Interviewer: The target is a GRAM domain-containing protein from a Thermoplasmata archaeon: MDEFVLWEGKANLKMGIVKIAGELTITNKKLSFKSLSKEIEIKMRDIIRVEIVKKIIKRIKIETANQQYLFFVPRPENVFSLIKNFAGKKEGL

The starting nanobody, numbered sequentially along its chain, is: QVQLVESGGGSVQAGGSLRLSCAASGYTSSIKTVGWFRQAPGKEREGVAALGTGSGSTYYADSVKGRFTVSLDNAKNTVYLQMNSLKPEDTALYYCAAVNFEPSRLPPPEAYQYWGQGTQVTVSA

Modelled complex:
């Protein structure tokens, strides 16, 4: 299946106590976060779990085998549902 | 689970109008986007219009902008496609589709979870 963009928007990546502002692009195959200082790619097939962490400010937690990522996004329930539809799927299957 | 049923297709002459309906039933609270697609014989299915049910945002293919309007009647769980100034090239089988998130652009067919069976629109010269 060809790659297509489903959603783009501003996002903050949480790294410890620091939040890094950037642009998050979500396709059927991956999440791509780009900022002035960081570029991160998370393949949908590598995502083991996605959840909304419900604290004072909601954030999306994405777990892979090696790492966890925390993103602040607009309308986090919407972005969560989008990721949930594609997470864990192998390319071409 | 969600079921979608299209209606309102038919034959009209060029310049005419038709209104398609997409009636949703089942777990309709999960629906966040409804889209319209069309497929002419020998061609790939293409996106026509989409509506975000929460945001009210609408998206249109360039070929139909200004002529087609998508709208929602929440009370009836029905999305409409008003098609004006119809052209022979609008002839196709029209489908509605639904998914549980709102994308930031007109979504391709692969983004949708539920599909109707289609309603035929034929526009004669």
């Amino acid at each position: 299946m060809d790659e297509f963009v489903l959603w783009e928007g501003k996002a903050n990546l949480k790294m410890g106590i620091v939040k890094i502002a950037g642009e998050l692009t979500i396709t059927n195959k991956k999440l791509s976060f780009k900022s002035l200082s960081k570029e991160i790619e998370i393949k949908m097939r590598d995502i083991i779990r996605v959840e909304i962490v419900k604290k004072i400010i909601k954030r999306i937690k994405i777990e892979t085998a090696n790492q966890q990522y925390l993103f602040f996004v607009p309308r986090p329930e919407n972005v969560f549902s989008l990721i949930k539809n594609f997470a864990g799927k192998k390319e071409g299957l | 689970q969600v079921q979608l049923v299209e209606s309102g297709g038919g034959s009209v002459q060029a310049g005419g109008s038709l209104r398609l309906s997409c009636a949703a039933s089942g777990y309709t609270s999960s629906i966040k986007t409804v889209g319209w697609f069309r497929q002419a014989p020998g061609k790939e299915r293409e996106g026509v219009a989409a509506l975000g049910t929460g945001s009210g945002s609408t998206y249109y293919a360039d070929s139909v902008k200004g002529r087609f309007t998508v709208s929602l009647d929440n009370a009836k769980n029905t999305v409409y496609l008003q098609m004006n100034s119809l052209k022979p090239e609008d002839t196709a089988l029209y489908y509605c589709a639904a998914v549980n998130f709102e994308p930031s652009r007109l979504p391709p067919p692969e983004a949708y979870q539920y599909w109707g069976q289609g309603t035929q629109v034929t526009v004669s010269a």

All structures and changes in binding here are computed, not measured.

The first candidate changes the binder's Pro108 to Leu, in CDR3. The proline rests against target Phe4. What happens?

Designer: It is expected to be a much weaker binder, and no reliable complex emerges. Proline's ring may both fit Phe4 and hold the loop in shape.

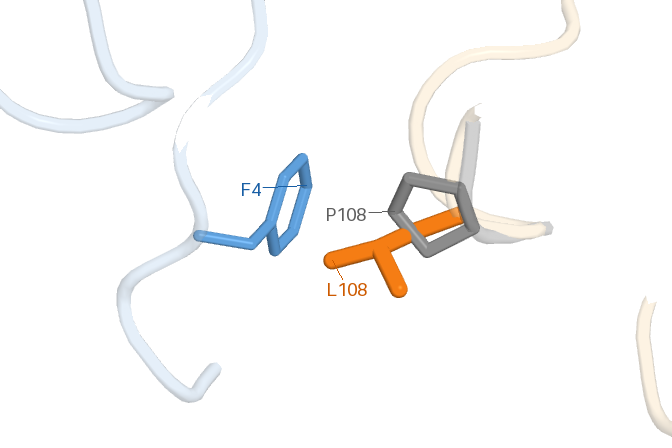
Pro108 to Leu near target Phe4, laid onto the earlier pose, with the old side chain gray, the new one orange and target residues blue. Dashes in these pictures mark polar contacts in a single prediction; the text counts only contacts that most of the models share.

Interviewer: What about Pro103 to Leu? This CDR3 proline only grazes target Leu6.

Designer: Predicted binding is sharply reduced, and the binder's placement becomes uncertain. There is little contact to lose, so leucine may be too bulky or greasy for this spot.

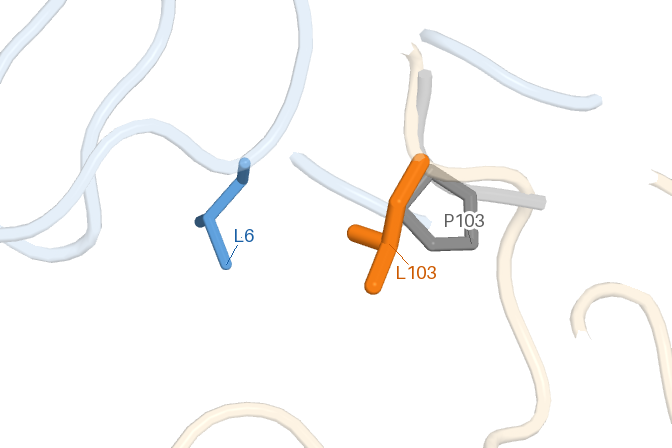
Pro103 to Leu beside target Leu6.

Interviewer: Ser104, also in CDR3, pairs backbone to backbone with target Leu6, lies against Trp7 and hydrogen-bonds to the backbone of Glu8. How does Ser104 to Ile fare?

Designer: It scores below the best design so far, without a dependable pose. Isoleucine has no hydroxyl, and its branched side chain may sit badly along this target strand.

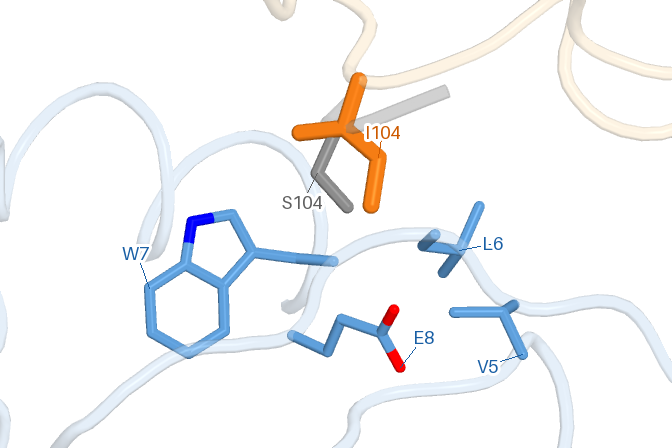
Ser104 to Ile with target Val5, Leu6, Trp7 and Glu8.

Interviewer: And Asn100 to Glu? This CDR3 asparagine hydrogen-bonds to Asn85 on a target helix.

Designer: That is a far poorer predicted binder, with no clear docking position. Glutamate is longer, charged and unable to donate a side-chain hydrogen bond, so it probably cannot reproduce the pairing.

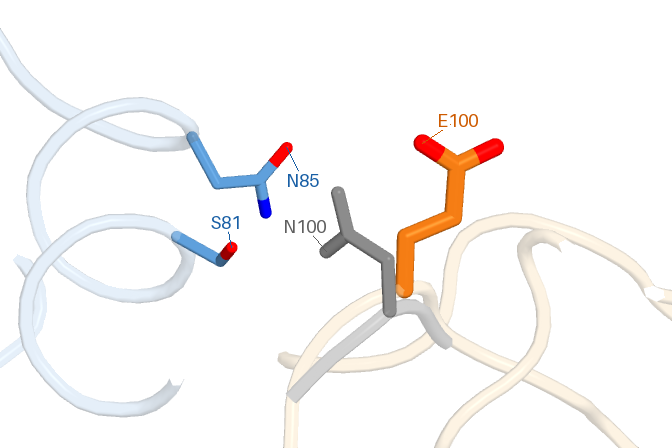
Asn100 to Glu near target Ser81 and Asn85.

Interviewer: How about Pro103 to Ser, at the position that brushes target Leu6?

Designer: Predicted binding is essentially unchanged, so the proline stays. Serine adds a hydrogen bond to the Leu6 backbone, with no net benefit. Taken with the leucine result, this suggests that small size matters more than the ring.

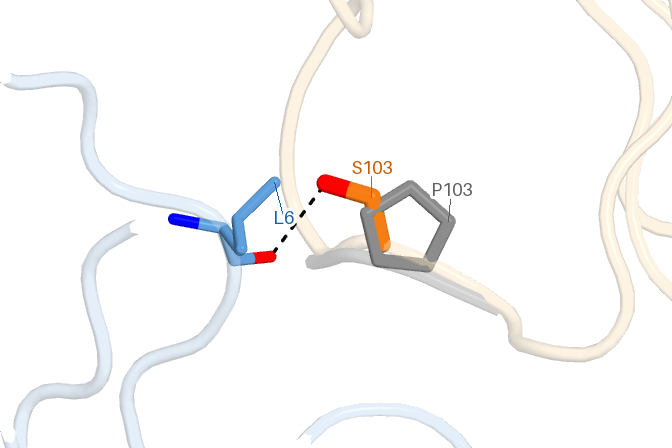
Pro103 to Ser beside target Leu6.

Interviewer: Phe101, in CDR3, nestles against target Leu6, Ser81, Leu82, Asn85 and Phe86. What does Phe101 to Ser do?

Designer: The candidate scores far below the best design so far and has no trustworthy pose. A small polar residue would leave this largely hydrophobic patch between strand and helix uncovered.

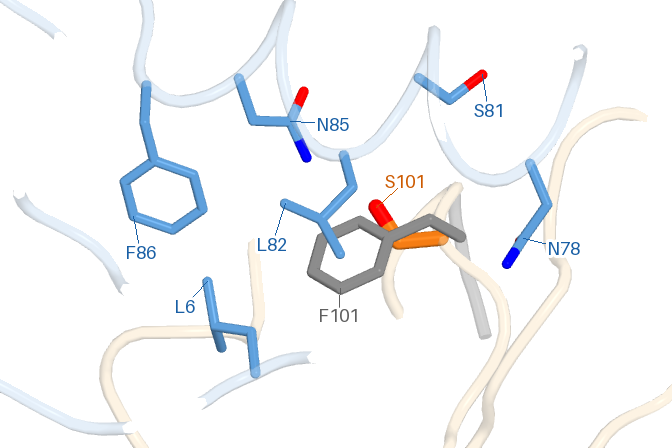
Phe101 to Ser, laid onto the earlier pose, with target Leu6, Asn78, Ser81, Leu82, Asn85 and Phe86.

Interviewer: Next is Leu106 to Phe, at a CDR3 position with no lasting target contact.

Designer: Predicted binding is improved, and this becomes the best design so far. The phenylalanine makes no steady contact either, so the interface doesn't explain the gain. It might support the loop's shape.

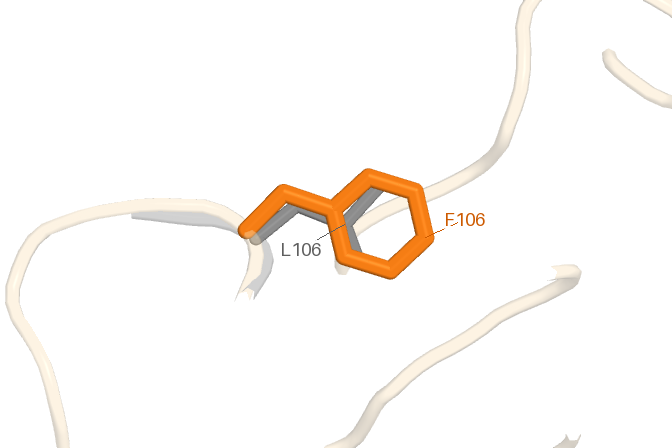
Leu106 to Phe, with no target residue close enough to show.

Interviewer: With Phe106 in place, what comes of Asn100 to Leu, at the partner of target Asn85?

Designer: We expect a much weaker binder. Leucine only skims target Ser81 and loses the hydrogen bond, and a new contact between binder Ala111 and target Phe4 does not compensate. Since glutamate also did badly, the neutral amide seems to be what suits Asn85.

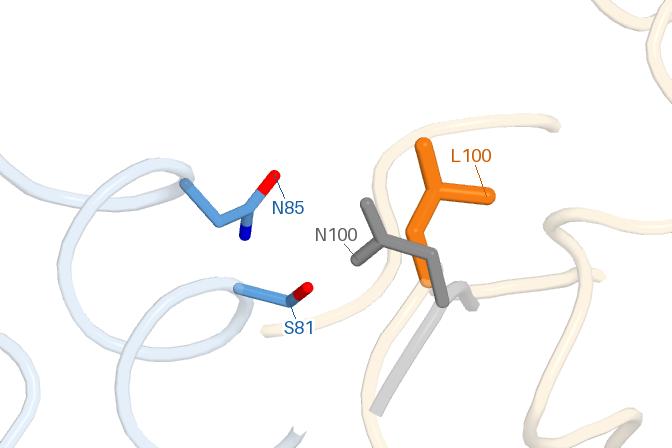
Asn100 to Leu near target Ser81 and Asn85.

Interviewer: And Phe101 to Ile? In this design the ring sits against target Ser81, Leu82, Asn85 and Phe86.

Designer: Predicted binding is greatly reduced, leaving the complex ill-defined. Being hydrophobic is apparently not enough, perhaps because isoleucine lacks the ring's reach and flat face.

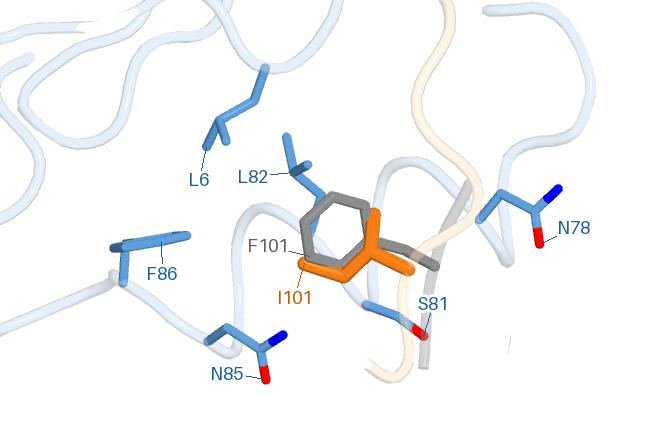
Phe101 to Ile with target Leu6, Asn78, Ser81, Leu82, Asn85 and Phe86.

Interviewer: Glu110, in CDR3, lies against target Met1 and Phe4. What about Glu110 to Trp?

Designer: This is expected to be a much stronger binder, and it is carried forward. Tryptophan keeps both contacts and also reaches target Leu6, Asn28 and Phe86. Binder Arg105 now touches Phe4, and binder Pro107 touches Phe4 and Leu6. The broad indole probably covers this mostly nonpolar surface better than a carboxylate, and may help seat the neighboring loop.

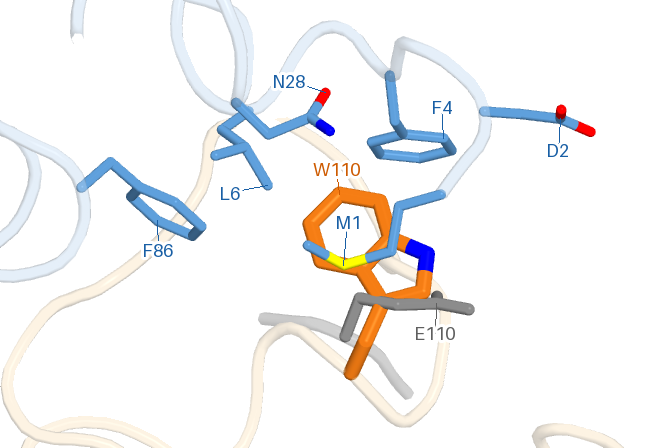
Glu110 to Trp with target Met1, Asp2, Phe4, Leu6, Asn28 and Phe86.

Interviewer: On that design, how does Ser104 to Val fare? The serine still engages target Leu6, Trp7 and Glu8.

Designer: It is a much poorer predicted binder. Valine keeps the Leu6 backbone pairing and the Trp7 contact, and binder Pro103 settles against Leu6, but the hydrogen bond to the Glu8 backbone disappears. As with isoleucine, the missing hydroxyl and added branching are the likely causes.

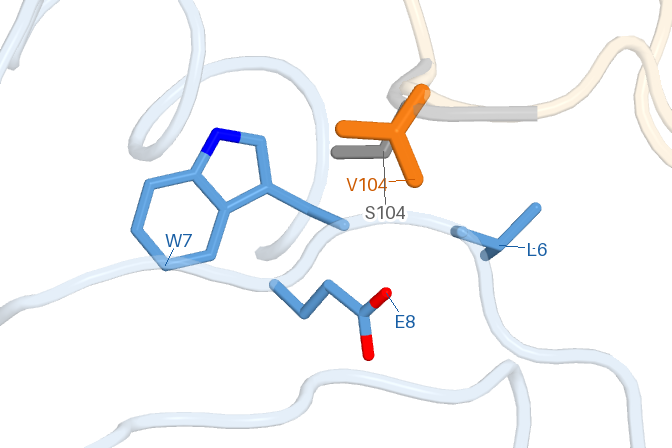
Ser104 to Val with target Leu6, Trp7 and Glu8.

Interviewer: What of Phe101 to Thr, where the ring now contacts target Ser81, Leu82 and Phe86?

Designer: It scores well below the best design so far, by a large margin, and finds no convincing pose. Like serine and isoleucine, threonine is presumably too small to stand in for the aromatic ring.

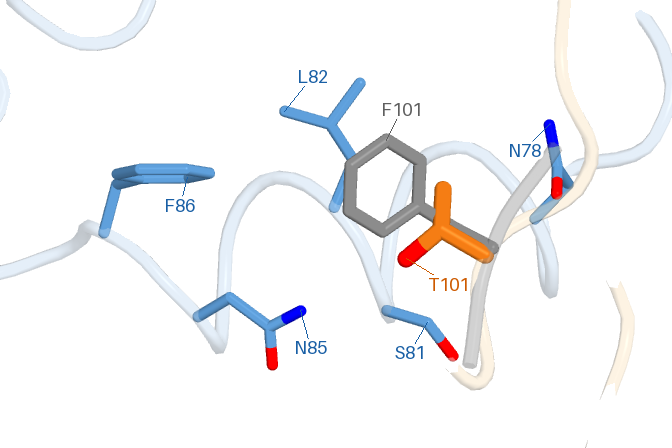
Phe101 to Thr, laid onto the earlier pose, with target Asn78, Ser81, Leu82, Asn85 and Phe86.

Interviewer: Arg105, in CDR3, runs along target Phe4 and Val5 and forms a salt bridge with Glu8. What does Arg105 to Asn do?

Designer: Predicted binding is heavily reduced, and the pose is uncertain. Short, neutral asparagine cannot make that salt bridge, which likely accounts for much of the loss.

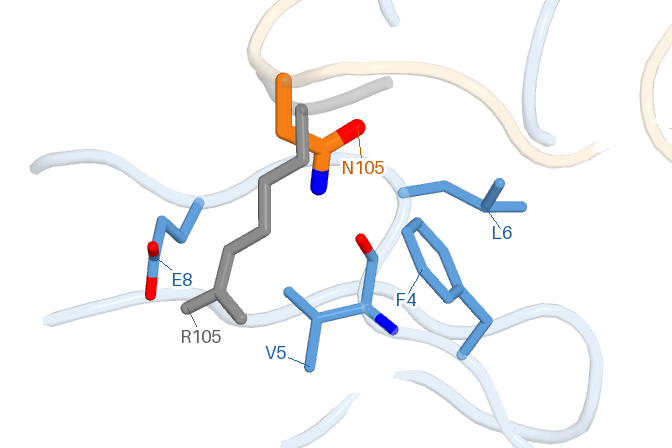
Arg105 to Asn, laid onto the earlier pose, with target Phe4, Val5, Leu6 and Glu8.

Interviewer: And Thr33 to Ser, in CDR1? The threonine has no persistent contact with the target.

Designer: That is a better predicted binder, so Ser33 joins Phe106 and Trp110 in the best design so far. Serine makes no steady contact either, so the contacts leave the reason open.

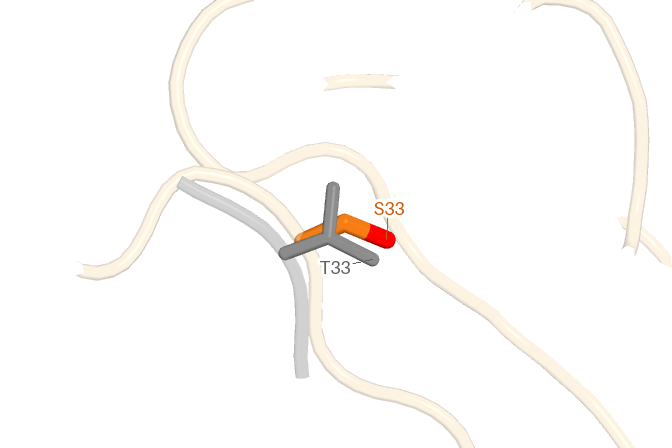
Thr33 to Ser, with no target residue close enough to show.

Interviewer: What does Arg105 to Asn do with Ser33 present? The arginine still meets target Phe4, Val5 and Glu8.

Designer: The candidate is expected to be a weaker binder, though the drop is less severe this time. Asparagine touches Phe4 and hydrogen-bonds to the Val5 backbone, which apparently cannot replace the charge pairing with Glu8.

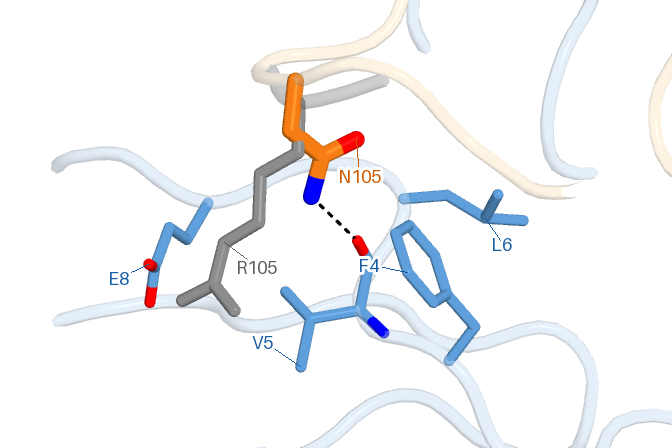
Arg105 to Asn with target Phe4, Val5, Leu6 and Glu8.

Interviewer: And Ser104 to Val in this background, where serine keeps its contacts with target Leu6, Trp7 and Glu8?

Designer: Predicted binding is again greatly reduced. The Leu6 and Trp7 contacts survive and binder Phe101 picks up target Asn85, but the bond to the Glu8 backbone is lost once more. That strengthens the case for serine's hydroxyl.

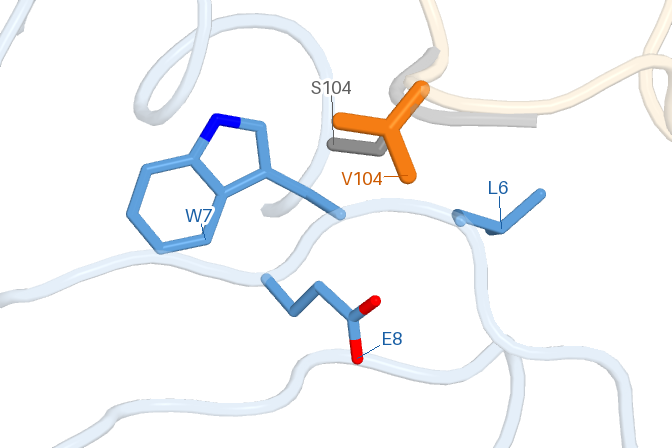
Ser104 to Val in the Ser33 design, with target Leu6, Trp7 and Glu8.

Interviewer: Trp110 spans target Met1, Phe4, Leu6, Asn28 and Phe86. How does Trp110 to His compare?

Designer: It scores below the best design so far. Histidine reaches only Met1 and Phe4. Binder Ala111 gains a contact with Phe4, but binder Arg105 loses Phe4 and Pro107 loses Leu6. The smaller, more polar ring seems unable to span the patch.

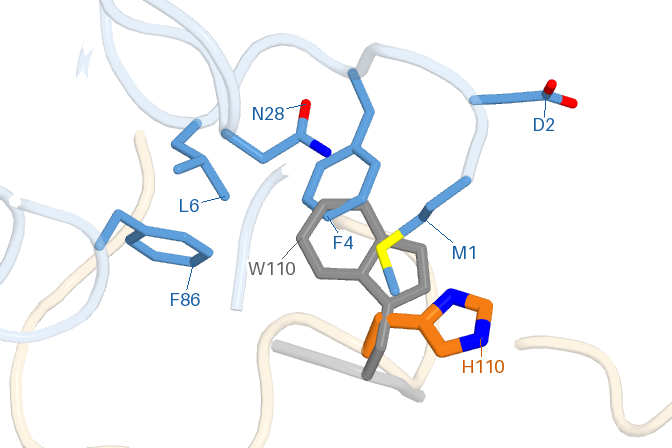
Trp110 to His with target Met1, Asp2, Phe4, Leu6, Asn28 and Phe86.

Interviewer: Which design comes out best overall?

Designer: The one with the substitutions Thr33 to Ser, Leu106 to Phe and Glu110 to Trp. It is a far better predicted binder than the start, with a confidently modelled interface. Its sequence is: QVQLVESGGGSVQAGGSLRLSCAASGYTSSIKSVGWFRQAPGKEREGVAALGTGSGSTYYADSVKGRFTVSLDNAKNTVYLQMNSLKPEDTALYYCAAVNFEPSRFPPPWAYQYWGQGTQVTVSA

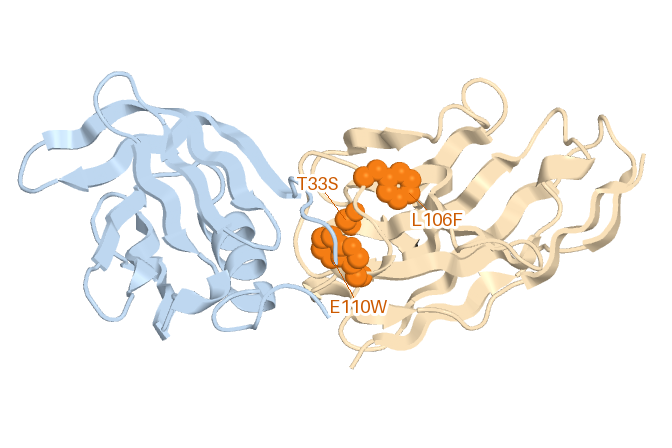
The whole final complex, with the target pale blue, the binder pale orange and the side chains that differ from the start as orange spheres.

Interviewer: So what does this target want from a binder?

Designer: The predictions favor a CDR3 that covers its hydrophobic surface with large aromatics: Phe101 against target Leu6, Ser81, Leu82 and Phe86, and Trp110 across Met1, Phe4, Leu6, Asn28 and Phe86, with Pro108 on Phe4. They also favor specific polar partners: Asn100 for target Asn85, Ser104 for the backbone of Leu6 and Glu8, and Arg105 for the charge on Glu8.

Binder Glu102 pairs with target Arg75 and Asn78, Gln113 with Asn85, and Pro107 rests on Phe4 and Leu6, though none of these was varied. Ser33 and Phe106 are favored without steady target contact.

The predictions argue against shrinking the aromatics at 101 and 110, leucine at 103 or 108, branched hydrophobic residues at 104, and giving up the amide at 100 or the positive charge at 105.